User: The target is a DUF503 domain-containing protein from Sebaldella: MYVSVLKLKMKLPYSESLKDKRMVKNSVRDKIERNYKALVKEIDTQDNKKVLSLGVIYASSAQTNAEQQINKILEYLERNYDYEFYETEKYIEKF

The starting binder is a nanobody: QVQLVESGGGLVQAGGSLRLSCAVSGRTSSIYAMGWFRQAPGKEREFVATIYWDSGSTLYADSVKGRFTISRDTAKNMVFLQMNSLKIEDTALYYCAVKAWGTTGGGNRLSYYRYWGQGTQVTVSS

The predicted pose of the binder on its target:
Amino acid sequence: MYVSVLKLKMKLPYSESLKDKRMVKNSVRDKIERNYKALVKEIDTQDNKKVLSLGVIYASSAQTNAEQQINKILEYLERNYDYEFYETEKYIEKF
Amino acid sequence: QVQLVESGGGLVQAGGSLRLSCAVSGRTSSIYAMGWFRQAPGKEREFVATIYWDSGSTLYADSVKGRFTISRDTAKNMVFLQMNSLKIEDTALYYCAVKAWGTTGGGNRLSYYRYWGQGTQVTVSS
Repeated sequence: MYVSVLKLKMKLPYSESLKDKRMVKNSVRDKIERNYKALVKEIDTQDNKKVLSLGVIYASSAQTNAEQQINKILEYLERNYDYEFYETEKYIEKF
Repeated sequence: QVQLVESGGGLVQAGGSLRLSCAVSGRTSSIYAMGWFRQAPGKEREFVATIYWDSGSTLYADSVKGRFTISRDTAKNMVFLQMNSLKIEDTALYYCAVKAWGTTGGGNRLSYYRYWGQGTQVTVSS
């Protein structure tokens, strides 16, 4: 079994409150979970209204599928959200 | 640490075709996506096309959809732009550019592309 992880931070320059950030977080999480069957968690910066830090987790029996899903998820975010993404990292581990 | 060299530009009649190439060297393992941009005299540099390095998925500016095709050869670290049905307004300096892992961004802003080539001139005549 292969587990893949995408870690990223999003700069939210127009977010004026933690409520504004939560709306972006919920939108991003719901679309990723629905469209890619991956788990999405905020992993840092919970108190920072200008930064959304996410961990995305996917599991597959095939290494290629685990890697492709993580790549497709970041591609999806780039197509649908005009934010700066930084500290973007990809991990794949066999279990 | 990534170097980009464009080639294949030239003079072509309207309705004609050209194929641009971009050779990538250096730390190519950091490539997340590659794009083509263009700059006509007196205008700002504008997005033309992008290709995601692993998936091969593509995105095009509306002005080139159906006429231009971006492709890549990951084994040779090359990106191509096939330009068909060329128009006079396609005349520009064409740049190859890289989005790298670490820092990238949504949309096709120039600031999200870390490395740039020097450009190849495409001139379309009537």

How does it sit on the target?

Model: All structures and binding effects here are computed predictions, not measurements. Numbering is sequential along each chain, not by an antibody scheme.

The binder's Tyr32 in CDR1 and Tyr52, Asp54 and Ser55 in CDR2 meet a target helix bearing Asn71, Leu74, Glu75 and Glu78. In CDR3, Lys99 forms a salt bridge with that Glu78, Trp101 lies against target Leu74, Thr88 and Lys90, and the following backbone hydrogen-bonds along a target loop.

User: What does the binder substitution Thr104Arg do?

Model: It is predicted to destabilize the complex. Threonine hydrogen-bonds to target Glu78 and rests on Phe85, pairing with its backbone. The variant cannot be placed reliably; arginine may be too long for this spot.

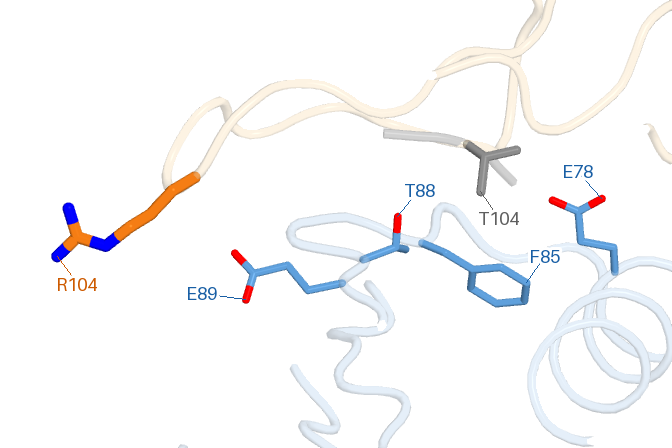
Thr104Arg overlaid on the earlier pose, with the old side chain gray, the new one orange, and target Glu78, Phe85, Thr88 and Glu89 blue. Each close-up shows one of several predicted models, with close polar atoms joined by dashes; the text counts only contacts that most of the models share.

User: And Tyr32Lys/Gly106Arg?

Model: Predicted affinity falls. Tyr32 covers target Leu74 and Glu78 and hydrogen-bonds to the Glu75 backbone, while Gly106 pairs with the backbone of target Tyr83. With long, charged side chains at both positions, no dependable pose emerges, and either could be responsible.

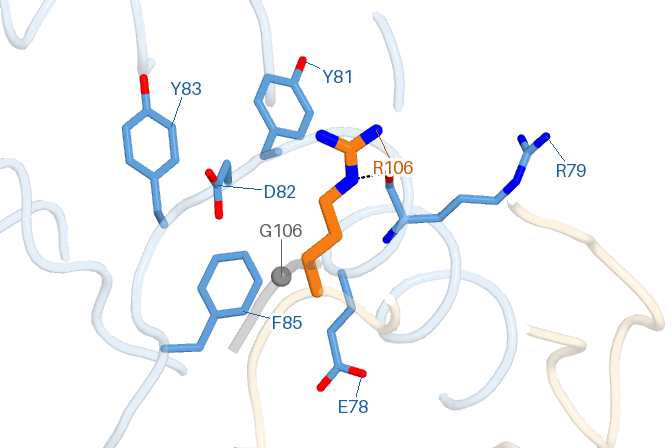
Gly106Arg with target residues including Glu78, Asp82 and Tyr83.

User: What about Ser57Gly?

Model: It scores above the start and becomes the current lead. Both residues only graze target Glu75 and Arg79, so contacts don't explain the gain. Glycine might let CDR2 turn more comfortably.

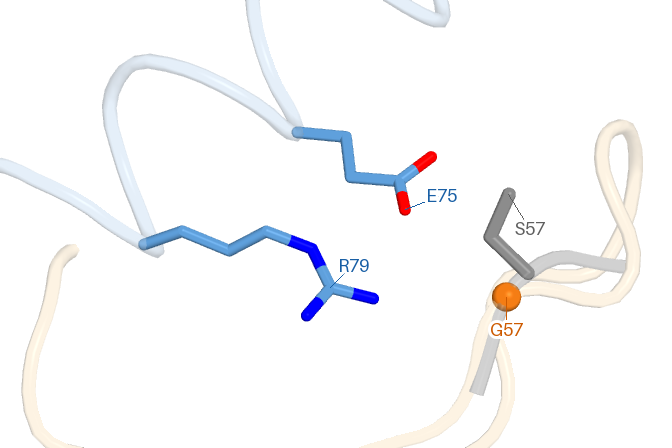
Ser57Gly beside target Glu75 and Arg79.

User: How does Asn108Arg fare?

Model: Predicted affinity falls sharply. Asn108 has no lasting contact with the target in this pose, and the variant's placement is uncertain, leaving the cause unclear.

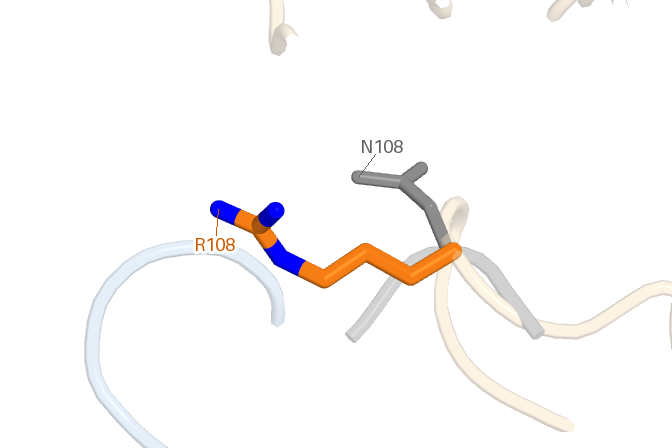
Asn108Arg, with no target residue near enough to draw.

User: And Ser29Asp?

Model: Predicted affinity is essentially unchanged, so serine stays. Neither residue engages the target steadily, which may be why this CDR1 position tolerates a charge.

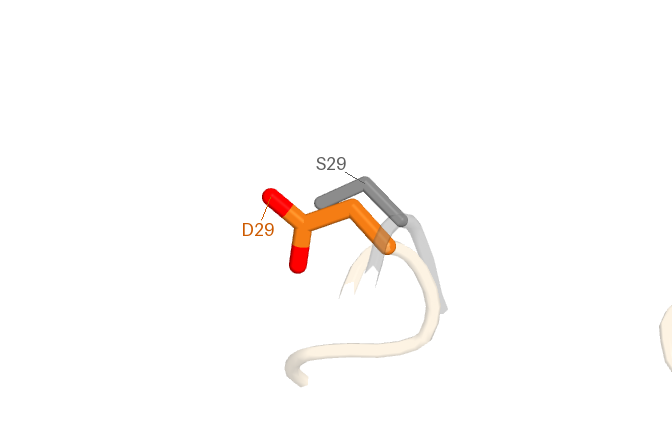
Ser29Asp, with no target residue in drawing range.

User: What happens with Tyr52Ile/Ser55Ala/Gly102Val?

Model: This step scores far below the current lead. Tyr52 leans on target Glu75 and hydrogen-bonds to Glu78, Ser55 bonds to that same Glu75, and Gly102 pairs with the target backbone at Glu87 and Thr88. The variant has no convincing pose. It loses hydroxyls suited to the acidic helix, and valine may crowd the backbone pairing, but these effects can't be separated.

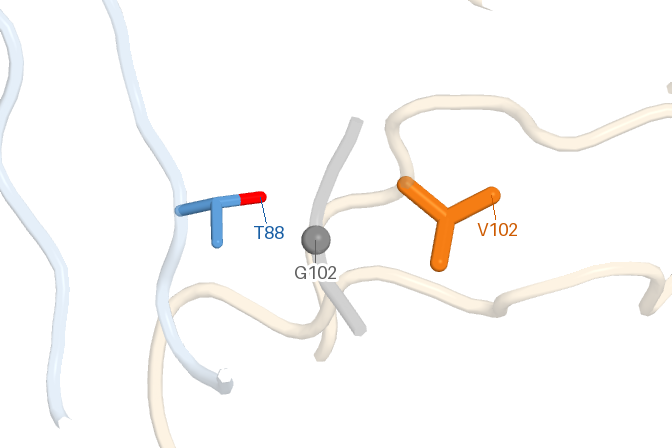
Gly102Val overlaid on the earlier pose, near target Thr88.

User: And Tyr32Pro?

Model: It is predicted to destabilize the complex greatly, and no reliable arrangement is found. Proline probably cannot replace the aromatic ring over target Leu74 and Glu78, and it may also distort CDR1.

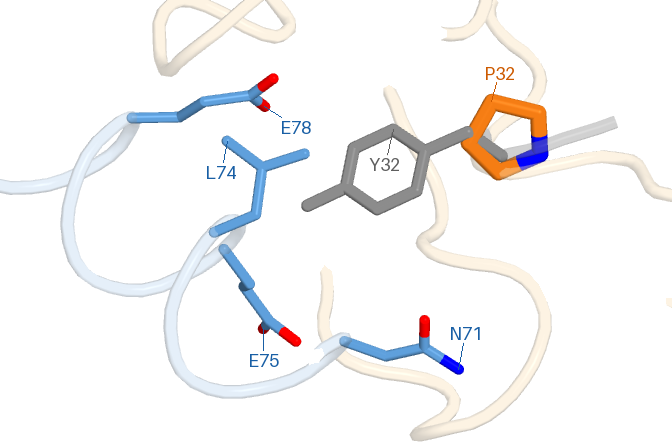
Tyr32Pro overlaid on the earlier pose, with target Asn71, Leu74, Glu75 and Glu78.

User: What does Tyr52Arg do?

Model: Predicted affinity falls steeply. Arginine could in principle complement target Glu75 and Glu78, yet the variant has no settled placement. Tyrosine's flat ring and well-positioned hydroxyl seem to suit them better than a flexible positive side chain.

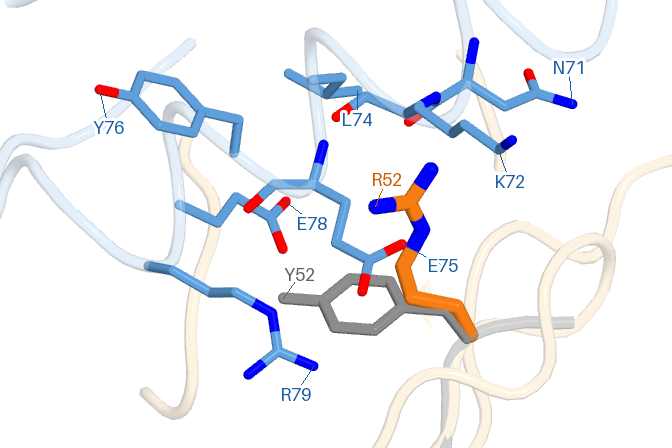
Tyr52Arg overlaid on the earlier pose, with target residues including Glu75, Glu78 and Arg79.

User: How about Tyr32His/Gly106Asn?

Model: The pair scores about level with the current lead and isn't kept. His32 still covers target Leu74 and hydrogen-bonds to Glu78, suggesting that another aromatic ring can serve. Asn106 loses glycine's backbone bond to target Tyr83 and only brushes Glu78 and Asp82, while binder Thr103 gains contact with target Tyr86.

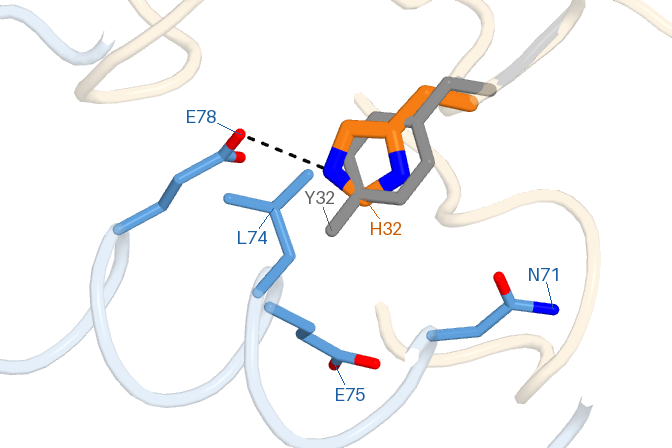
Tyr32His with target Asn71, Leu74, Glu75 and Glu78.

User: And Thr104Ser?

Model: Predicted affinity rises, making this the current lead. Serine gives up threonine's bonds to target Glu78 and Phe85, and the binder shifts. Its Tyr32 gains packing with target Asn71 and a hydrogen bond to Glu78, and its Tyr52 reaches target Arg79. Binder Asp54 and Trp101 stop packing against target Asn71 and Leu6 respectively, and Gly102 loses its bond to target Glu87. The benefit plausibly comes from the new seating, since serine itself holds no steady contact.

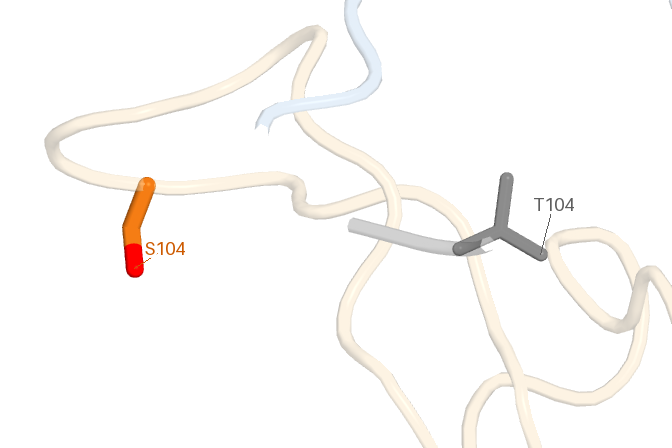
Thr104Ser, with the old binder overlaid on the new pose and no target residue close enough to draw.

User: What about Gly102Tyr/Asn108Arg?

Model: Together they are predicted to destabilize the complex strongly. In the current lead, Asn108 lies against target Lys90 and pairs with its backbone. Arg108 merely skims target Glu89 and Lys90, and binder Arg109 loses its packing with Glu89. Position 102 has no steady contact either way, so a loosened hold on the target strand is the likely cost.

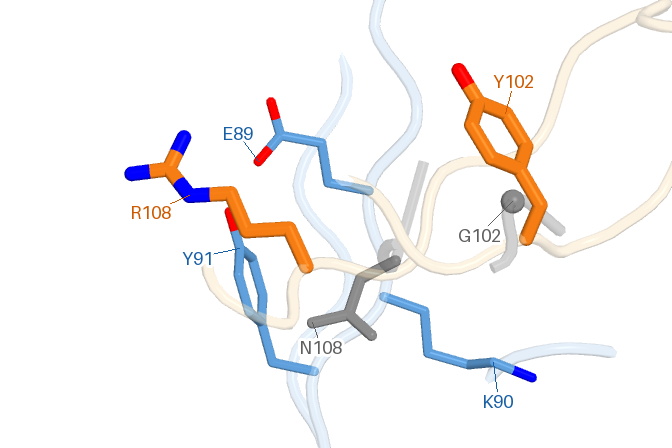
Gly102Tyr/Asn108Arg with target Glu89, Lys90 and Tyr91.

User: And Tyr32Ile/Thr58Tyr?

Model: That scores below the current lead. Ile32 hardly reaches target Asn71 and Leu74, losing tyrosine's packing and hydrogen bonds along the helix. Tyr58 lacks the backbone hydrogen bond that Thr58 makes to target Arg79. Either loss could matter.

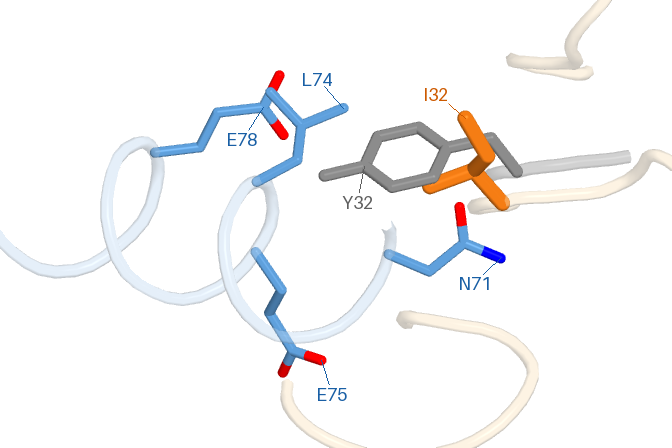
Tyr32Ile with target Asn71, Leu74, Glu75 and Glu78.

User: What does Gly102Tyr/Asn108Arg/Ser111Glu do?

Model: It is predicted to stabilize the complex, and all three substitutions carry forward. Arg108 keeps the backbone pairing and packing with target Lys90, although binder Trp101 loses contact with target Ile70. Only Ser111Glu distinguishes this step from the earlier pair, so it makes the difference in this combination. Neither Glu111 nor Tyr102 steadily touches the target; perhaps the glutamate steadies CDR3 by balancing its arginines.

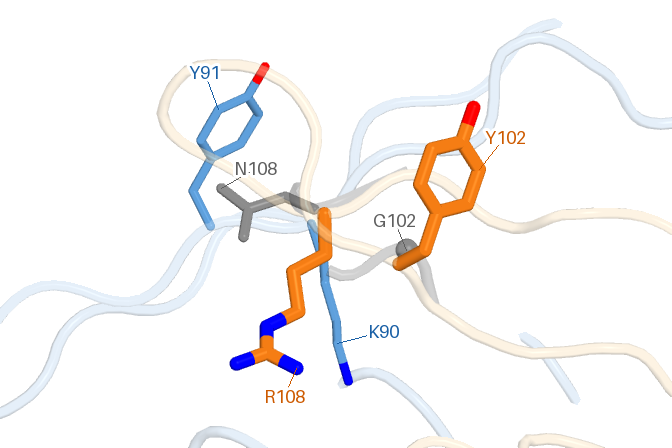
Gly102Tyr and Asn108Arg with target Lys90 and Tyr91.

User: How does Leu59Asn/Trp101Leu/Gly106Tyr fare?

Model: There is a large fall in predicted affinity. Trp101 spans the target's helix and strand, hydrogen-bonding to Asn71 and contacting Leu74, Thr88, Glu89 and Lys90. Leu59 rests on target Arg79, and Gly106 just grazes target Tyr91. Leucine lacks tryptophan's reach and hydrogen-bond donor, a plausible cause, but with three substitutions and no trustworthy pose, the blame stays open.

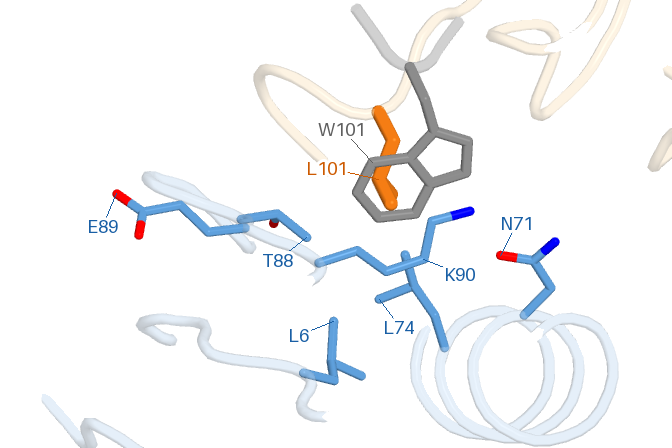
Trp101Leu with target residues including Asn71, Leu74, Thr88 and Lys90.

User: And Tyr112Arg?

Model: It scores far below the current lead. The tyrosine sits against target Phe85 and Thr88 and hydrogen-bonds to the latter. The variant can't be positioned with confidence; a charged side chain probably fits this partly nonpolar patch poorly.

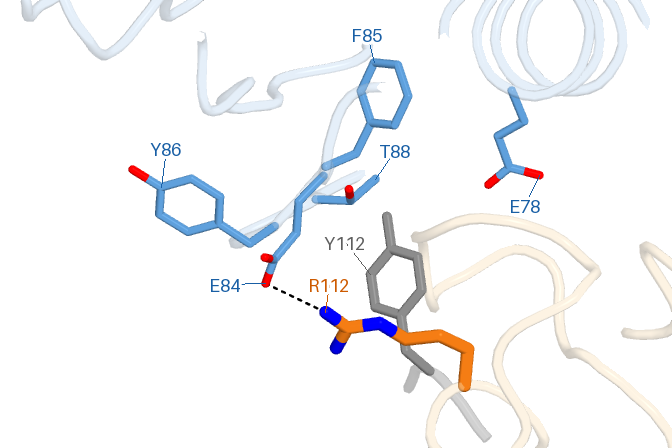
Tyr112Arg with target residues including Glu84, Phe85 and Thr88.

User: What about Leu59Ile?

Model: Predicted affinity holds about steady, and leucine stays. Both isomers lie against target Arg79, apparently offering similar nonpolar surface.

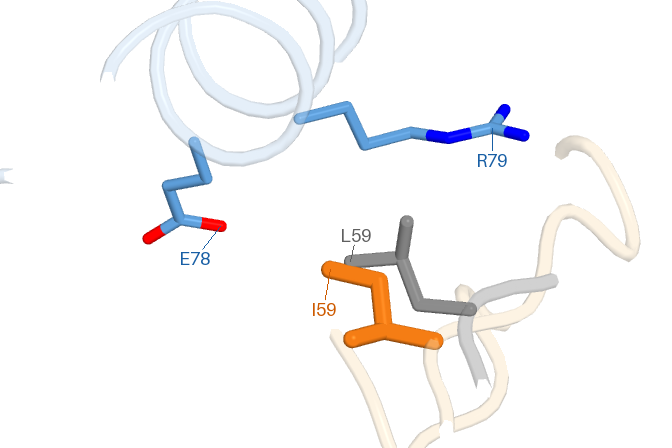
Leu59Ile beside target Glu78 and Arg79.

User: And Gly57Asp/Tyr102Thr/Arg108Asn?

Model: This step is predicted to destabilize the complex severely. Of the three old residues, only Arg108 holds the target steadily, at Lys90, and the variant has no clear pose. Asparagine made the same contacts earlier, so that reversal is no obvious explanation. Asp57 might restrict CDR2 or repel target Glu75, but nothing isolates it.

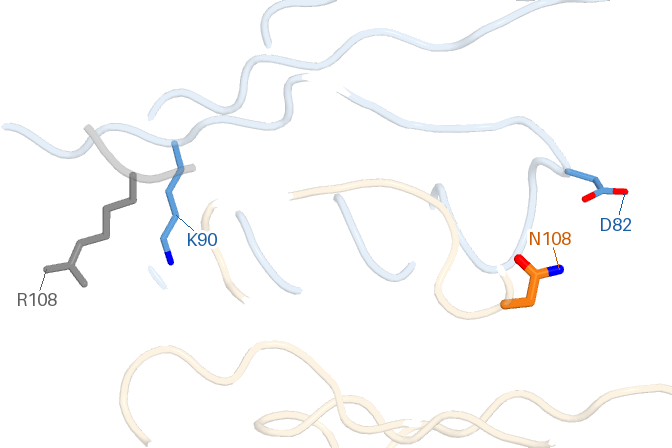
Arg108Asn overlaid on the earlier pose, with target Asp82 and Lys90.

User: What does Tyr32Phe/Leu59Pro do?

Model: Predicted affinity rises, and both substitutions are kept. Phe32 gives up tyrosine's hydrogen bonds but lies across target Asn71, Leu74, Glu78 and now Glu75, suggesting that the ring matters more than the hydroxyl. Pro59 retains only a glancing contact with target Arg79, and binder Arg108 comes near the like charge of target Lys90. Neither substitution can take sole credit.

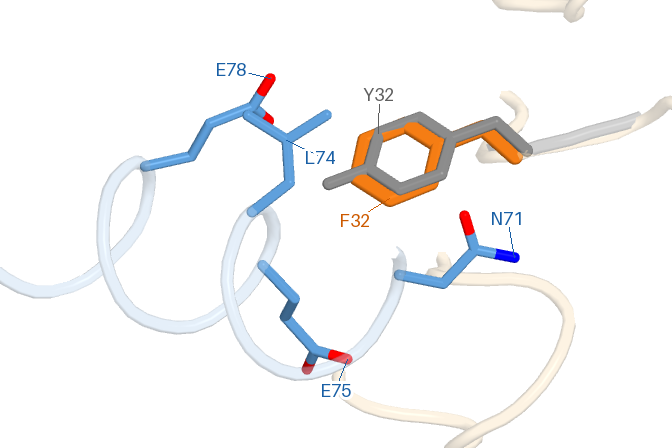
Tyr32Phe with target Asn71, Leu74, Glu75 and Glu78.

User: Where does that leave the design?

Model: This lead is the best overall, scoring far above the start with a confidently predicted interface. It carries Tyr32Phe/Ser57Gly/Leu59Pro/Gly102Tyr/Thr104Ser/Asn108Arg/Ser111Glu.

Its sequence is: QVQLVESGGGLVQAGGSLRLSCAVSGRTSSIFAMGWFRQAPGKEREFVATIYWDSGGTPYADSVKGRFTISRDTAKNMVFLQMNSLKIEDTALYYCAVKAWYTSGGGRRLEYYRYWGQGTQVTVSS

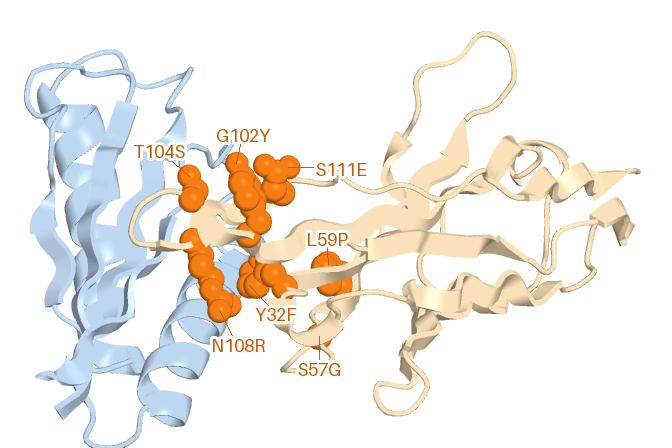
The whole final complex, with the target pale blue, the binder pale orange and side chains that differ from the start as orange spheres.

User: What does this target want from a binder?

Model: The predictions favor aromatic rings at binder positions 32 and 52 against the target helix, supported by polar partners: Asp54 for target Asn71, Ser55 for Glu75, and Lys99 and the Tyr52 hydroxyl for Glu78. They also favor Trp101 bridging helix and strand, and Tyr112 over target Phe85 and Thr88.

In the preferred pose, binder Arg108 and Leu110 pair backbone to backbone with target Lys90 and Thr88, while Arg109 forms a salt bridge with target Glu89. Small residues at binder positions 57 and 104 appear to help indirectly, and arginine at 108 is favored only in designs that also have Glu111.

Avoid trading the interface rings for aliphatic or positively charged side chains. Although the site is acidic, every lone arginine substitution tried lowers predicted affinity.